# Side-chain swaps in a minibinder against a cyclophilin TM1367-like domain

The surface this binder covered had aromatic and acidic side chains on its strands, bordered by loops carrying both kinds of charge. It belonged to a cyclophilin TM1367-like domain-containing protein from unclassified Candidatus Omnitrophota, and the binder was a helical miniprotein of 91 residues. All structures and binding effects here were predicted by a model, and none is an experimental finding.

Target sequence: MFNDTPIARAIFAKLPITSMAQRWGDEIYFDVPVKLANTKPTREVAVGDLAYWPDGPCLCIFFGKTPASKGNEPRPASAVTVVGRTHAAPSLLRAVAEGDTITLTQV

Starting binder: SRVREVVRRVREIYRRYERLETLDIVEKLDHMKAEAAEAARELLSDEGELEEAIRVLKRERSLSGPIQRGVFAGAINEAERLLEERRRRRQ

Backbone model:
């Protein structure tokens, strides 16, 4: 799930993390207790990407169009650093409602 | 207070850019973050104000939607930079 970046390692070190989910189109985001520089900033993300957004600070899960998208691809509001991938089904992610509790745990 | 004035300025910045139909949402956020940082720099002067502003702005950010969170972050980041700068000068 998490890749081998400094930000991904910092998030992993803070697990378990419990936070409230928020929605932005086909993006779920939630607060994480990690404040780090945006070391590999990108505005290009793919469906299934996990990304760190320093302005939250948040972890973001992209699974489709966002309000910033110009086509069918996801597009973040500002630059993020990709920190991993999710294998969750898109239908499961679409069922996440604003305010639902998310807990990230190590496996 | 000056802290509340910064909050008001951030919200006014967001509303003003929200009405602009000629700019892409990503470009709007870039501009708004810069303006929010300038507001913090203009209005906040001492360590006490800076410390209070950071606490208040972070609370407001946590209650905001995704674009407005970015605008608050502009003010928060600048206030944090100014606070660190003042603490360093005192030593």
């Amino acid at each position: 799930m998490f890749n081998d970046t400094p930000i991904a390692r910092a998030i992993f070190a803070k697990l378990p993390i419990t936070s409230m989910a928020q929605r932005w189109g086909d993006e779920i985001y939630f607060d994480v207790p990690v404040k780090l520089a945006n070391t590999k900033p990108t505005r290009e993300v793919a469906v299934g990407d996990l990304a760190y957004w320093p302005d939250g600070p948040c972890l973001c899960i992209f699974f489709g169009k966002t309000p910033a998208s110009k086509g069918n691809e996801p597009r973040p509001a500002s630059a993020v650093t990709v920190v991993g991938r999710t294998h969750a089904a898109p239908s499961l992610l679409r069922a996440v409602a604003e305010g639902d509790t998310i807990t990230l745990t190590q496996v | 207070s000056r802290v509340r004035e910064v909050v008001r300025r951030v919200r006014e910045i967001y509303r003003r850019y929200e009405r602009l139909e000629t700019l892409d949402i990503v470009e709007k956020l870039d501009h708004m973050k810069a303006e929010a940082a300038e507001a913090a720099r203009e209005l906040l002067s001492d360590e006490g104000e800076l410390e209070e502003a950071i606490r208040v702005l972070k609370r407001e950010r946590s209650l905001s939607g995704p674009i407005q969170r970015g605008v608050f972050a502009g003010a928060i980041n600048e206030a944090e930079r100014l606070l660190e700068e003042r603490r360093r000068r005192r030593q």

In the starting model, binder helix 2 lay against target Ala68, Arg75 and Ala77 and formed salt bridges with target Arg43 and Asp55. Helix 3 reached the loop around target Gly56, while helix 4 covered target Trp24, Tyr29 and Trp53. Every swap below refers to the binder, and each trial was built on and compared with the baseline, meaning the best design up to that point.

## Helix 2 and the edges of the site

Trial 1 was p.Val26Met + p.Lys33Tyr, and in silico its affinity fell far below the baseline's. Binder Val26 had nestled against target Arg43, Arg75 and Ala77, and binder Lys33 had paired with target Asp55. The variant could not be placed reliably, so its contacts were unknown. The longer methionine may have fitted poorly, and tyrosine could not supply the lost charge, but the two effects were not separable.

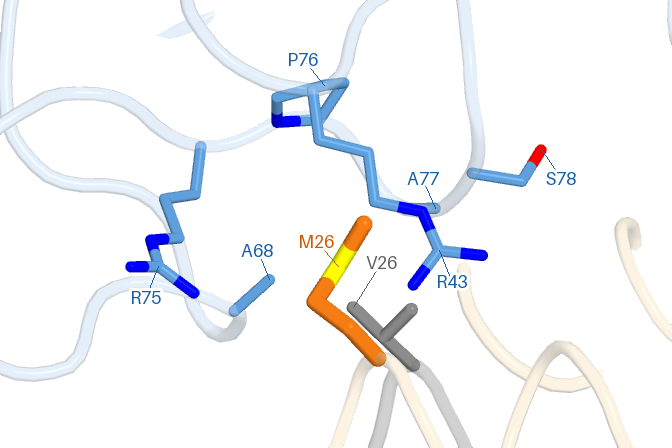
Position 26 in p.Val26Met, with the old side chain gray, the new one orange, and target residues including Arg43, Arg75 and Ala77 blue. These views use one predicted model apiece and draw its polar contacts as dashes; the text counts only contacts that most of the models share.

Trial 2, p.Ser64Ala, was predicted to be binding-neutral. Neither serine nor alanine at this loop position kept a steady contact with the target, so the hydroxyl apparently had little to offer the interface.

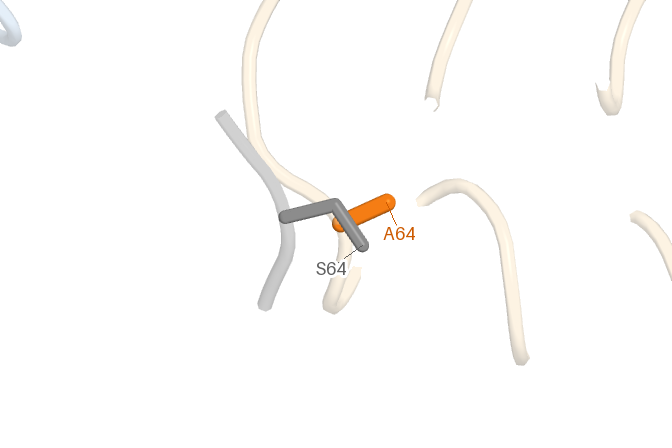
The p.Ser64Ala swap, with no target residue near enough to draw.

Trial 3 put a flag on p.Arg61Ile: a possible no-op for predicted affinity. Binder Arg61, on helix 3, had hydrogen-bonded to the backbone of target Asp55 and Gly56. Isoleucine could not do that and only grazed Gly56, while binder Pro66 picked up contact with target Trp53. Those hydrogen bonds seemed dispensable in this setting.

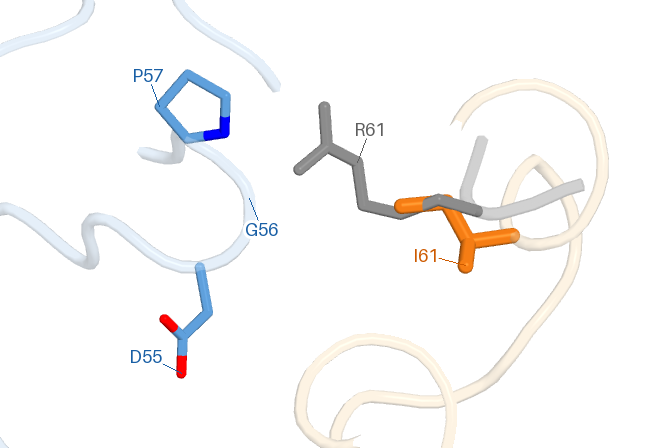
The p.Arg61Ile swap beside target Asp55, Gly56 and Pro57.

Trial 4 was p.Leu29Thr + p.Ile67Tyr, whose modelled affinity declined relative to the baseline. Binder Leu29 had rested on target Ala77, and binder Ile67 on target Trp24. No dependable binding arrangement emerged. A smaller, more polar side chain at 29 or a bulkier one at 67 could each have spoiled a nonpolar contact.

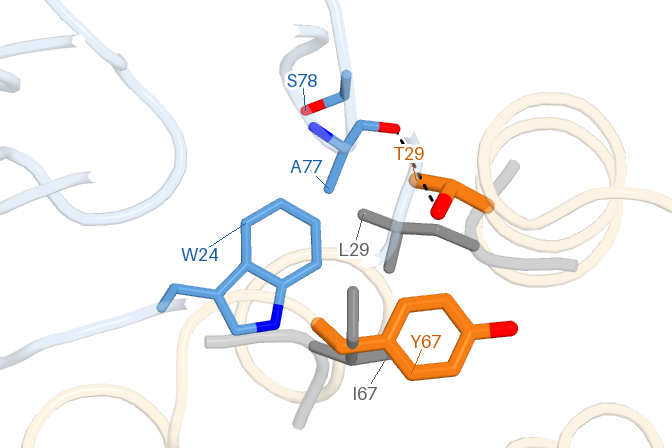
The p.Leu29Thr + p.Ile67Tyr swaps with target Trp24, Ala77 and Ser78.

## Helix 4 over the aromatic patch

In trial 5, p.Arg69Lys + p.Ala73Ser was a predicted gain for binding. Binder Lys69 kept the arginine's salt bridge to target Asp31 and its contact with target Trp53, but dropped the hydrogen bond to the target Gly56 backbone. Binder Ser73 still lay against target Asp55 and added a hydrogen bond to its backbone, as binder Arg61 lost its own. A small hydroxyl plausibly suited this polar loop, though the credit belonged to the pair. Both swaps entered the baseline.

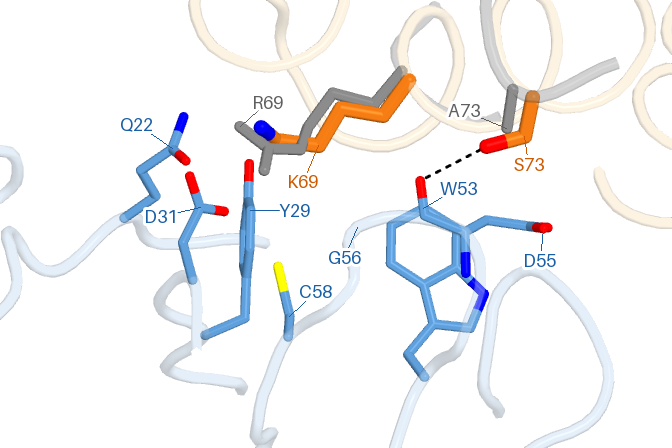
The p.Arg69Lys + p.Ala73Ser swaps among target Asp31, Trp53, Asp55 and Gly56.

Trial 6 put a flag on p.Lys69Arg + p.Gly70Ser: a possible large loss of predicted affinity. The model found no convincing placement. Binder Lys69 had engaged target Asp31 and Trp53, while binder Gly70 had just brushed target Trp53 and Asp55. Since arginine had been accommodated at 69 in the starting design, suspicion fell on position 70, where there may have been no room for a side chain.

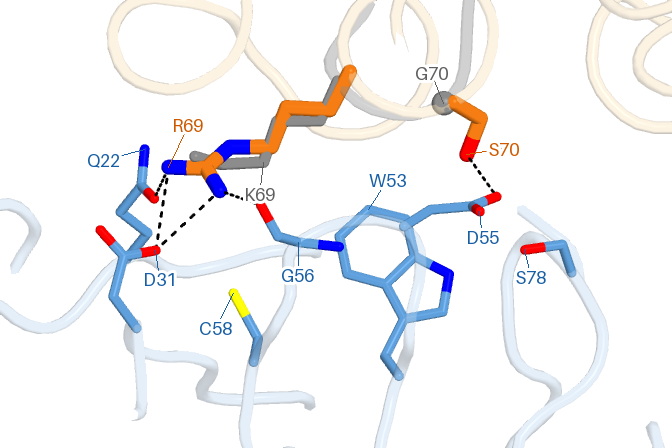
The p.Lys69Arg + p.Gly70Ser swaps near target Asp31, Trp53 and Asp55.

Trial 7 was p.Pro66Arg, and in silico its affinity improved greatly over the baseline. The proline had touched target Trp24 and Tyr29. Arginine kept those contacts, reached target Trp53, formed a salt bridge with target Glu27 and made a backbone hydrogen bond to target Tyr29. The likely advantages were a long chain to lie along the rings, a charged tip for the acid, and the backbone NH that proline lacks.

Nearby, binder Ser64 gained a backbone hydrogen bond to target Gln22, and binder Ser73 shifted its bond from the backbone of target Asp55 to the side chain. Arg66 was carried forward.

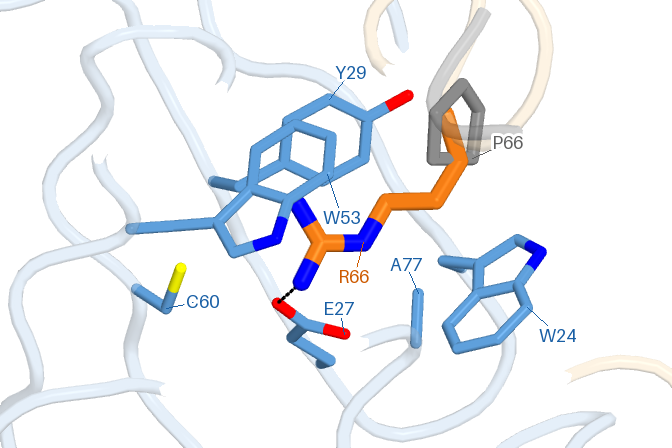
The p.Pro66Arg swap with target Trp24, Glu27, Tyr29 and Trp53.

## Helices 2 and 3 against the target loops

In trial 8, p.Leu29Thr + p.Ser62Lys was a large predicted loss for binding. Binder Lys62 formed a salt bridge with target Asp31, which the serine had hardly reached, but binder Thr29 kept only a faint contact with target Ala77. Binder Ile25 lost target Ala68, binder Val26 traded target Arg75 for Ala68, and the bond from binder Ser64 to target Gln22 disappeared. Helix 2 seemed to have been unsettled, and the new ion pair did not rescue the variant.

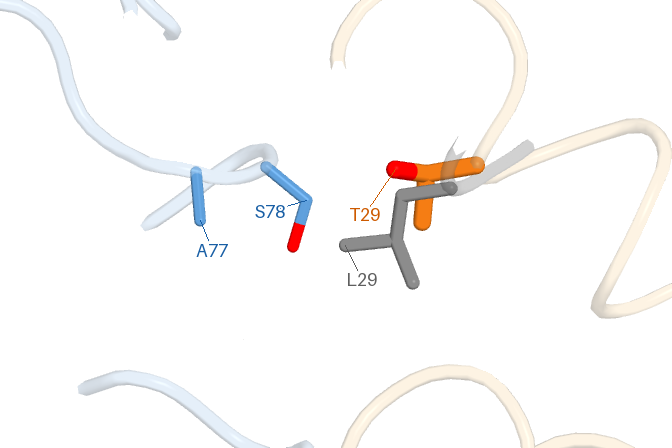
The p.Leu29Thr swap beside target Ala77 and Ser78.

Trial 9 put a flag on p.Arg61Gln: a possible loss of predicted affinity. Glutamine hydrogen-bonded to the backbone of target Asp55 as well as Gly56, but lacked the arginine's close packing against Gly56. Binder Asn77 also gained a hydrogen bond to target Lys35. These contacts did not explain the decline, particularly as isoleucine had been tolerated earlier with little packing and no charge.

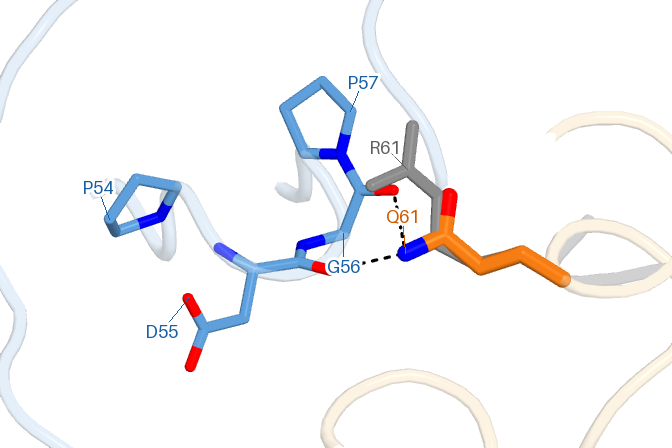
The p.Arg61Gln swap along the target loop from Pro54 to Pro57.

Trial 10 was p.Leu29Trp + p.Ile67Phe, with a computed affinity on par with the baseline. Binder Trp29 left target Ala77 for target Trp53, Asp55 and Ser78, and binder Phe67 stayed against target Trp24. Binder Thr22 and Leu23 came into contact with the target, while binder Asp24 and Val26 let go of target Arg75 and binder Ile25 left target Ala68. The larger rings appeared to rearrange the interface without strengthening it.

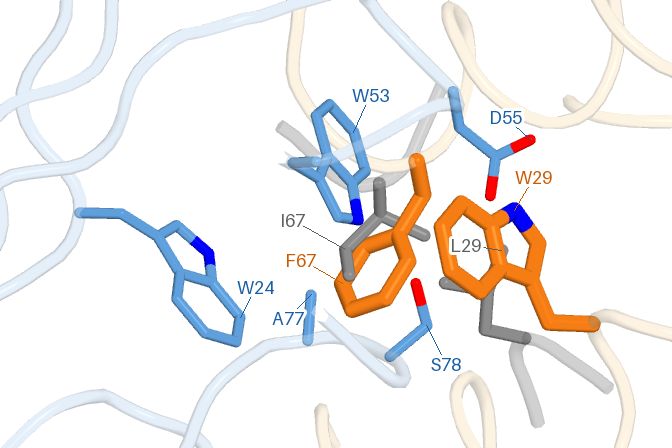
The p.Leu29Trp + p.Ile67Phe swaps with target Trp24, Trp53, Asp55, Ala77 and Ser78.

In trial 11, p.Leu29His + p.Arg61Lys was a large predicted loss for binding. Binder His29 still touched target Ala77 and added a hydrogen bond to its backbone. Binder Lys61 kept the arginine's contacts and also bonded to the target Asp55 backbone. However, binder Val26 lost target Ala77, and the backbone bonds from binder Ser64 and Arg66 to target Gln22 and Tyr29 vanished. Those indirect losses may have outweighed the local gains.

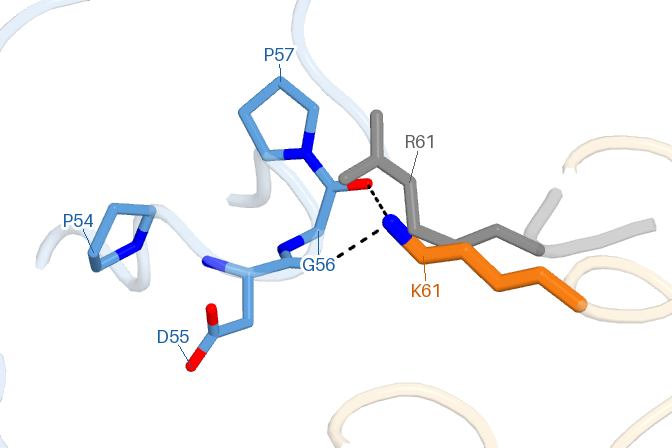
The p.Arg61Lys swap beside target Asp55, Gly56 and Pro57.

## The charge pairs and the start of helix 4

Trial 12 put a flag on p.Asp30Met + p.Lys69Glu: a possible large loss of predicted affinity. Binder Asp30 had paired with target Arg43. Binder Lys69 had paired with target Asp31 while lying along target Tyr29, Trp53 and Cys58. The variant's position on the target was left uncertain. Methionine removed one charge partner and glutamate would have set acid against acid, so either could have done the damage.

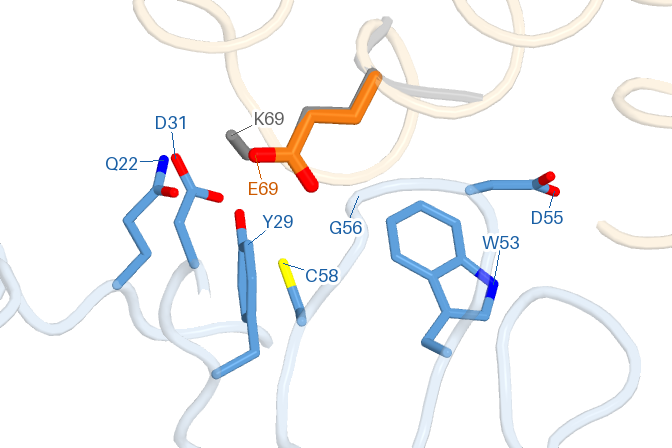
The p.Lys69Glu swap, laid onto the baseline's pose, with target Tyr29, Asp31, Trp53 and Cys58.

Trial 13 was p.Arg66Met + p.Ile67Pro, and in silico its affinity matched the baseline's. Binder Met66 gave up the salt bridge but still touched target Glu27, kept the aromatic contacts and the backbone bond to target Tyr29, and reached target Ala77. Binder Pro67 only skimmed target Trp24, where the isoleucine had sat firmly. This suggested that a flexible chain and a backbone NH could do much of the job at 66 without a charge.

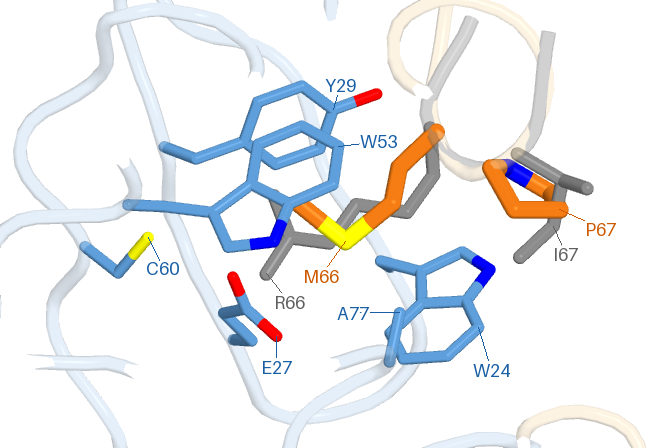
The p.Arg66Met + p.Ile67Pro swaps with target Trp24, Glu27, Tyr29, Trp53 and Ala77.

In trial 14, p.Asp30Glu + p.Ser62Thr was predicted to be binding-neutral. Binder Glu30 preserved the salt bridge to target Arg43, whose flexible side chain could presumably meet an acid of either length. Binder Thr62, like the serine, remained on the fringe of target Asp31.

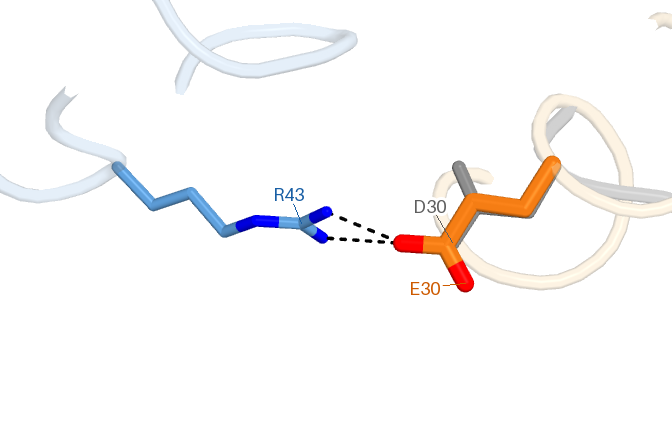
The p.Asp30Glu swap opposite target Arg43.

## Along the length of helix 4

Trial 15 put a flag on p.Arg66Lys + p.Asn77Arg: a possible gain in predicted affinity. Binder Lys66 kept all the arginine's interactions, including the salt bridge to target Glu27, and added contact with target Ala77. Binder Arg77 formed a salt bridge with target Asp55, which the shorter asparagine had scarcely touched. Either change could have helped, and both joined the baseline.

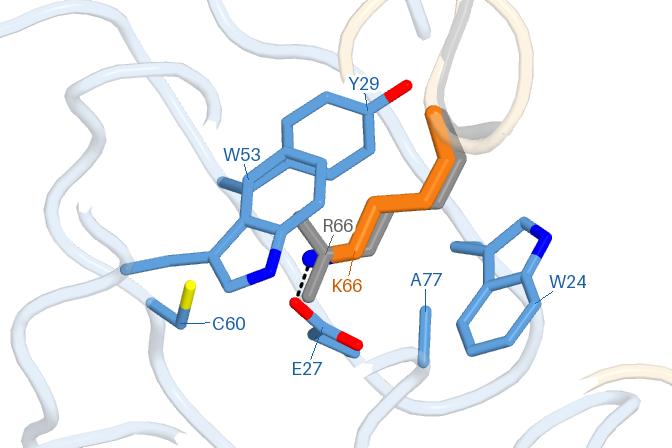
The p.Arg66Lys swap among target Trp24, Glu27, Tyr29, Trp53 and Ala77.

Trial 16 was p.Lys66Phe + p.Ser73Ala, whose modelled affinity dropped far below the baseline's. Binder Phe66 kept the packing and the backbone bond and even reached target Cys60, but could not form the salt bridge with target Glu27. Binder Ala73 lost the hydrogen bond to target Asp55, and binder Ser64 lost its bond to target Gln22. Methionine had managed without a charge at 66, so the rigid ring, the missing hydroxyl or both seemed likelier causes than the salt bridge alone.

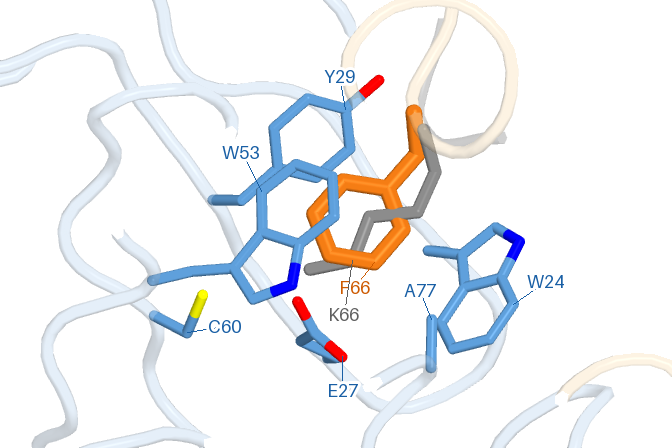
The p.Lys66Phe swap with target Trp24, Glu27, Tyr29, Trp53 and Cys60.

In trial 17, p.Lys66Arg + p.Gly70Arg was a large predicted loss for binding. No trustworthy complex was obtained. Binder Lys66 had filled the aromatic patch, but arginine had served well there before. That again pointed to binder Gly70, whose light contact with target Trp53 and Asp55 probably concealed a tight fit, although this position was never changed alone.

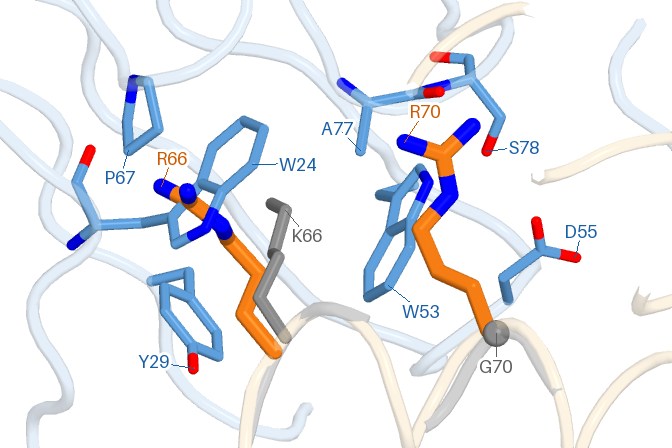
The p.Lys66Arg + p.Gly70Arg swaps, laid onto the baseline's pose, near target Trp24, Tyr29, Trp53 and Asp55.

Trial 18 put a flag on p.Ser62Ala: a possible no-op for predicted affinity. On neighboring helix 3, both serine and alanine made only glancing contact with target Asp31, so the hydroxyl seemed to contribute little.

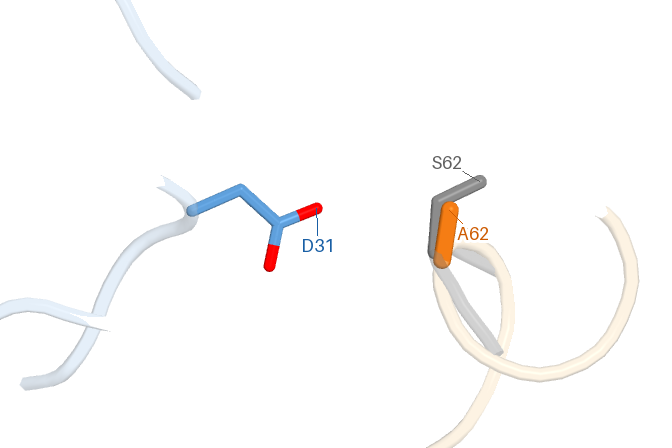
The p.Ser62Ala swap near target Asp31.

## What this surface wanted from a binder

The best design came from trial 15 and differed from the start by p.Pro66Lys + p.Arg69Lys + p.Ala73Ser + p.Asn77Arg. Its predicted binding was far better than the starting design's, and its interface was modelled with confidence.

Final binder: SRVREVVRRVREIYRRYERLETLDIVEKLDHMKAEAAEAARELLSDEGELEEAIRVLKRERSLSGKIQKGVFSGAIREAERLLEERRRRRQ

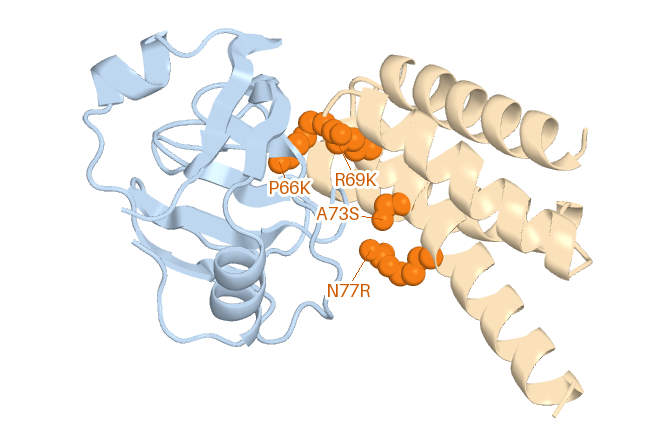
The whole final complex, with the target pale blue, the binder pale orange, and side chains that differ from the start as orange spheres.

The predictions favored an interface carried by binder helix 4. Position 66 did best with a long, flexible side chain across target Trp24, Tyr29 and Trp53 and a backbone NH free to bond. Lysine or arginine there also paired with target Glu27. The favored set continued with lysine at 69 for target Asp31, glycine at 70, and serine at 73 and arginine at 77 for target Asp55.

Around that core, the favored designs kept nonpolar binder residues at 25, 26 and 29 against target Ala68 and Ala77, and at 67 against target Trp24. They also kept binder acids at 24, 30 and 80 facing target Arg75, Arg43 and Lys35, and binder Lys33 facing target Asp55. Small side chains at 62 were interchangeable.

The predictions argued against proline at 66 and glutamine at 61. On the weaker evidence of paired swaps, they also disfavored any side chain at 70, threonine or histidine at 29, phenylalanine at 66 combined with alanine at 73, and breaking the existing charge pairs. A new hydrogen bond or salt bridge was no guarantee of better predicted binding, especially when the backbone bonds at binder positions 64 or 66 were lost along the way.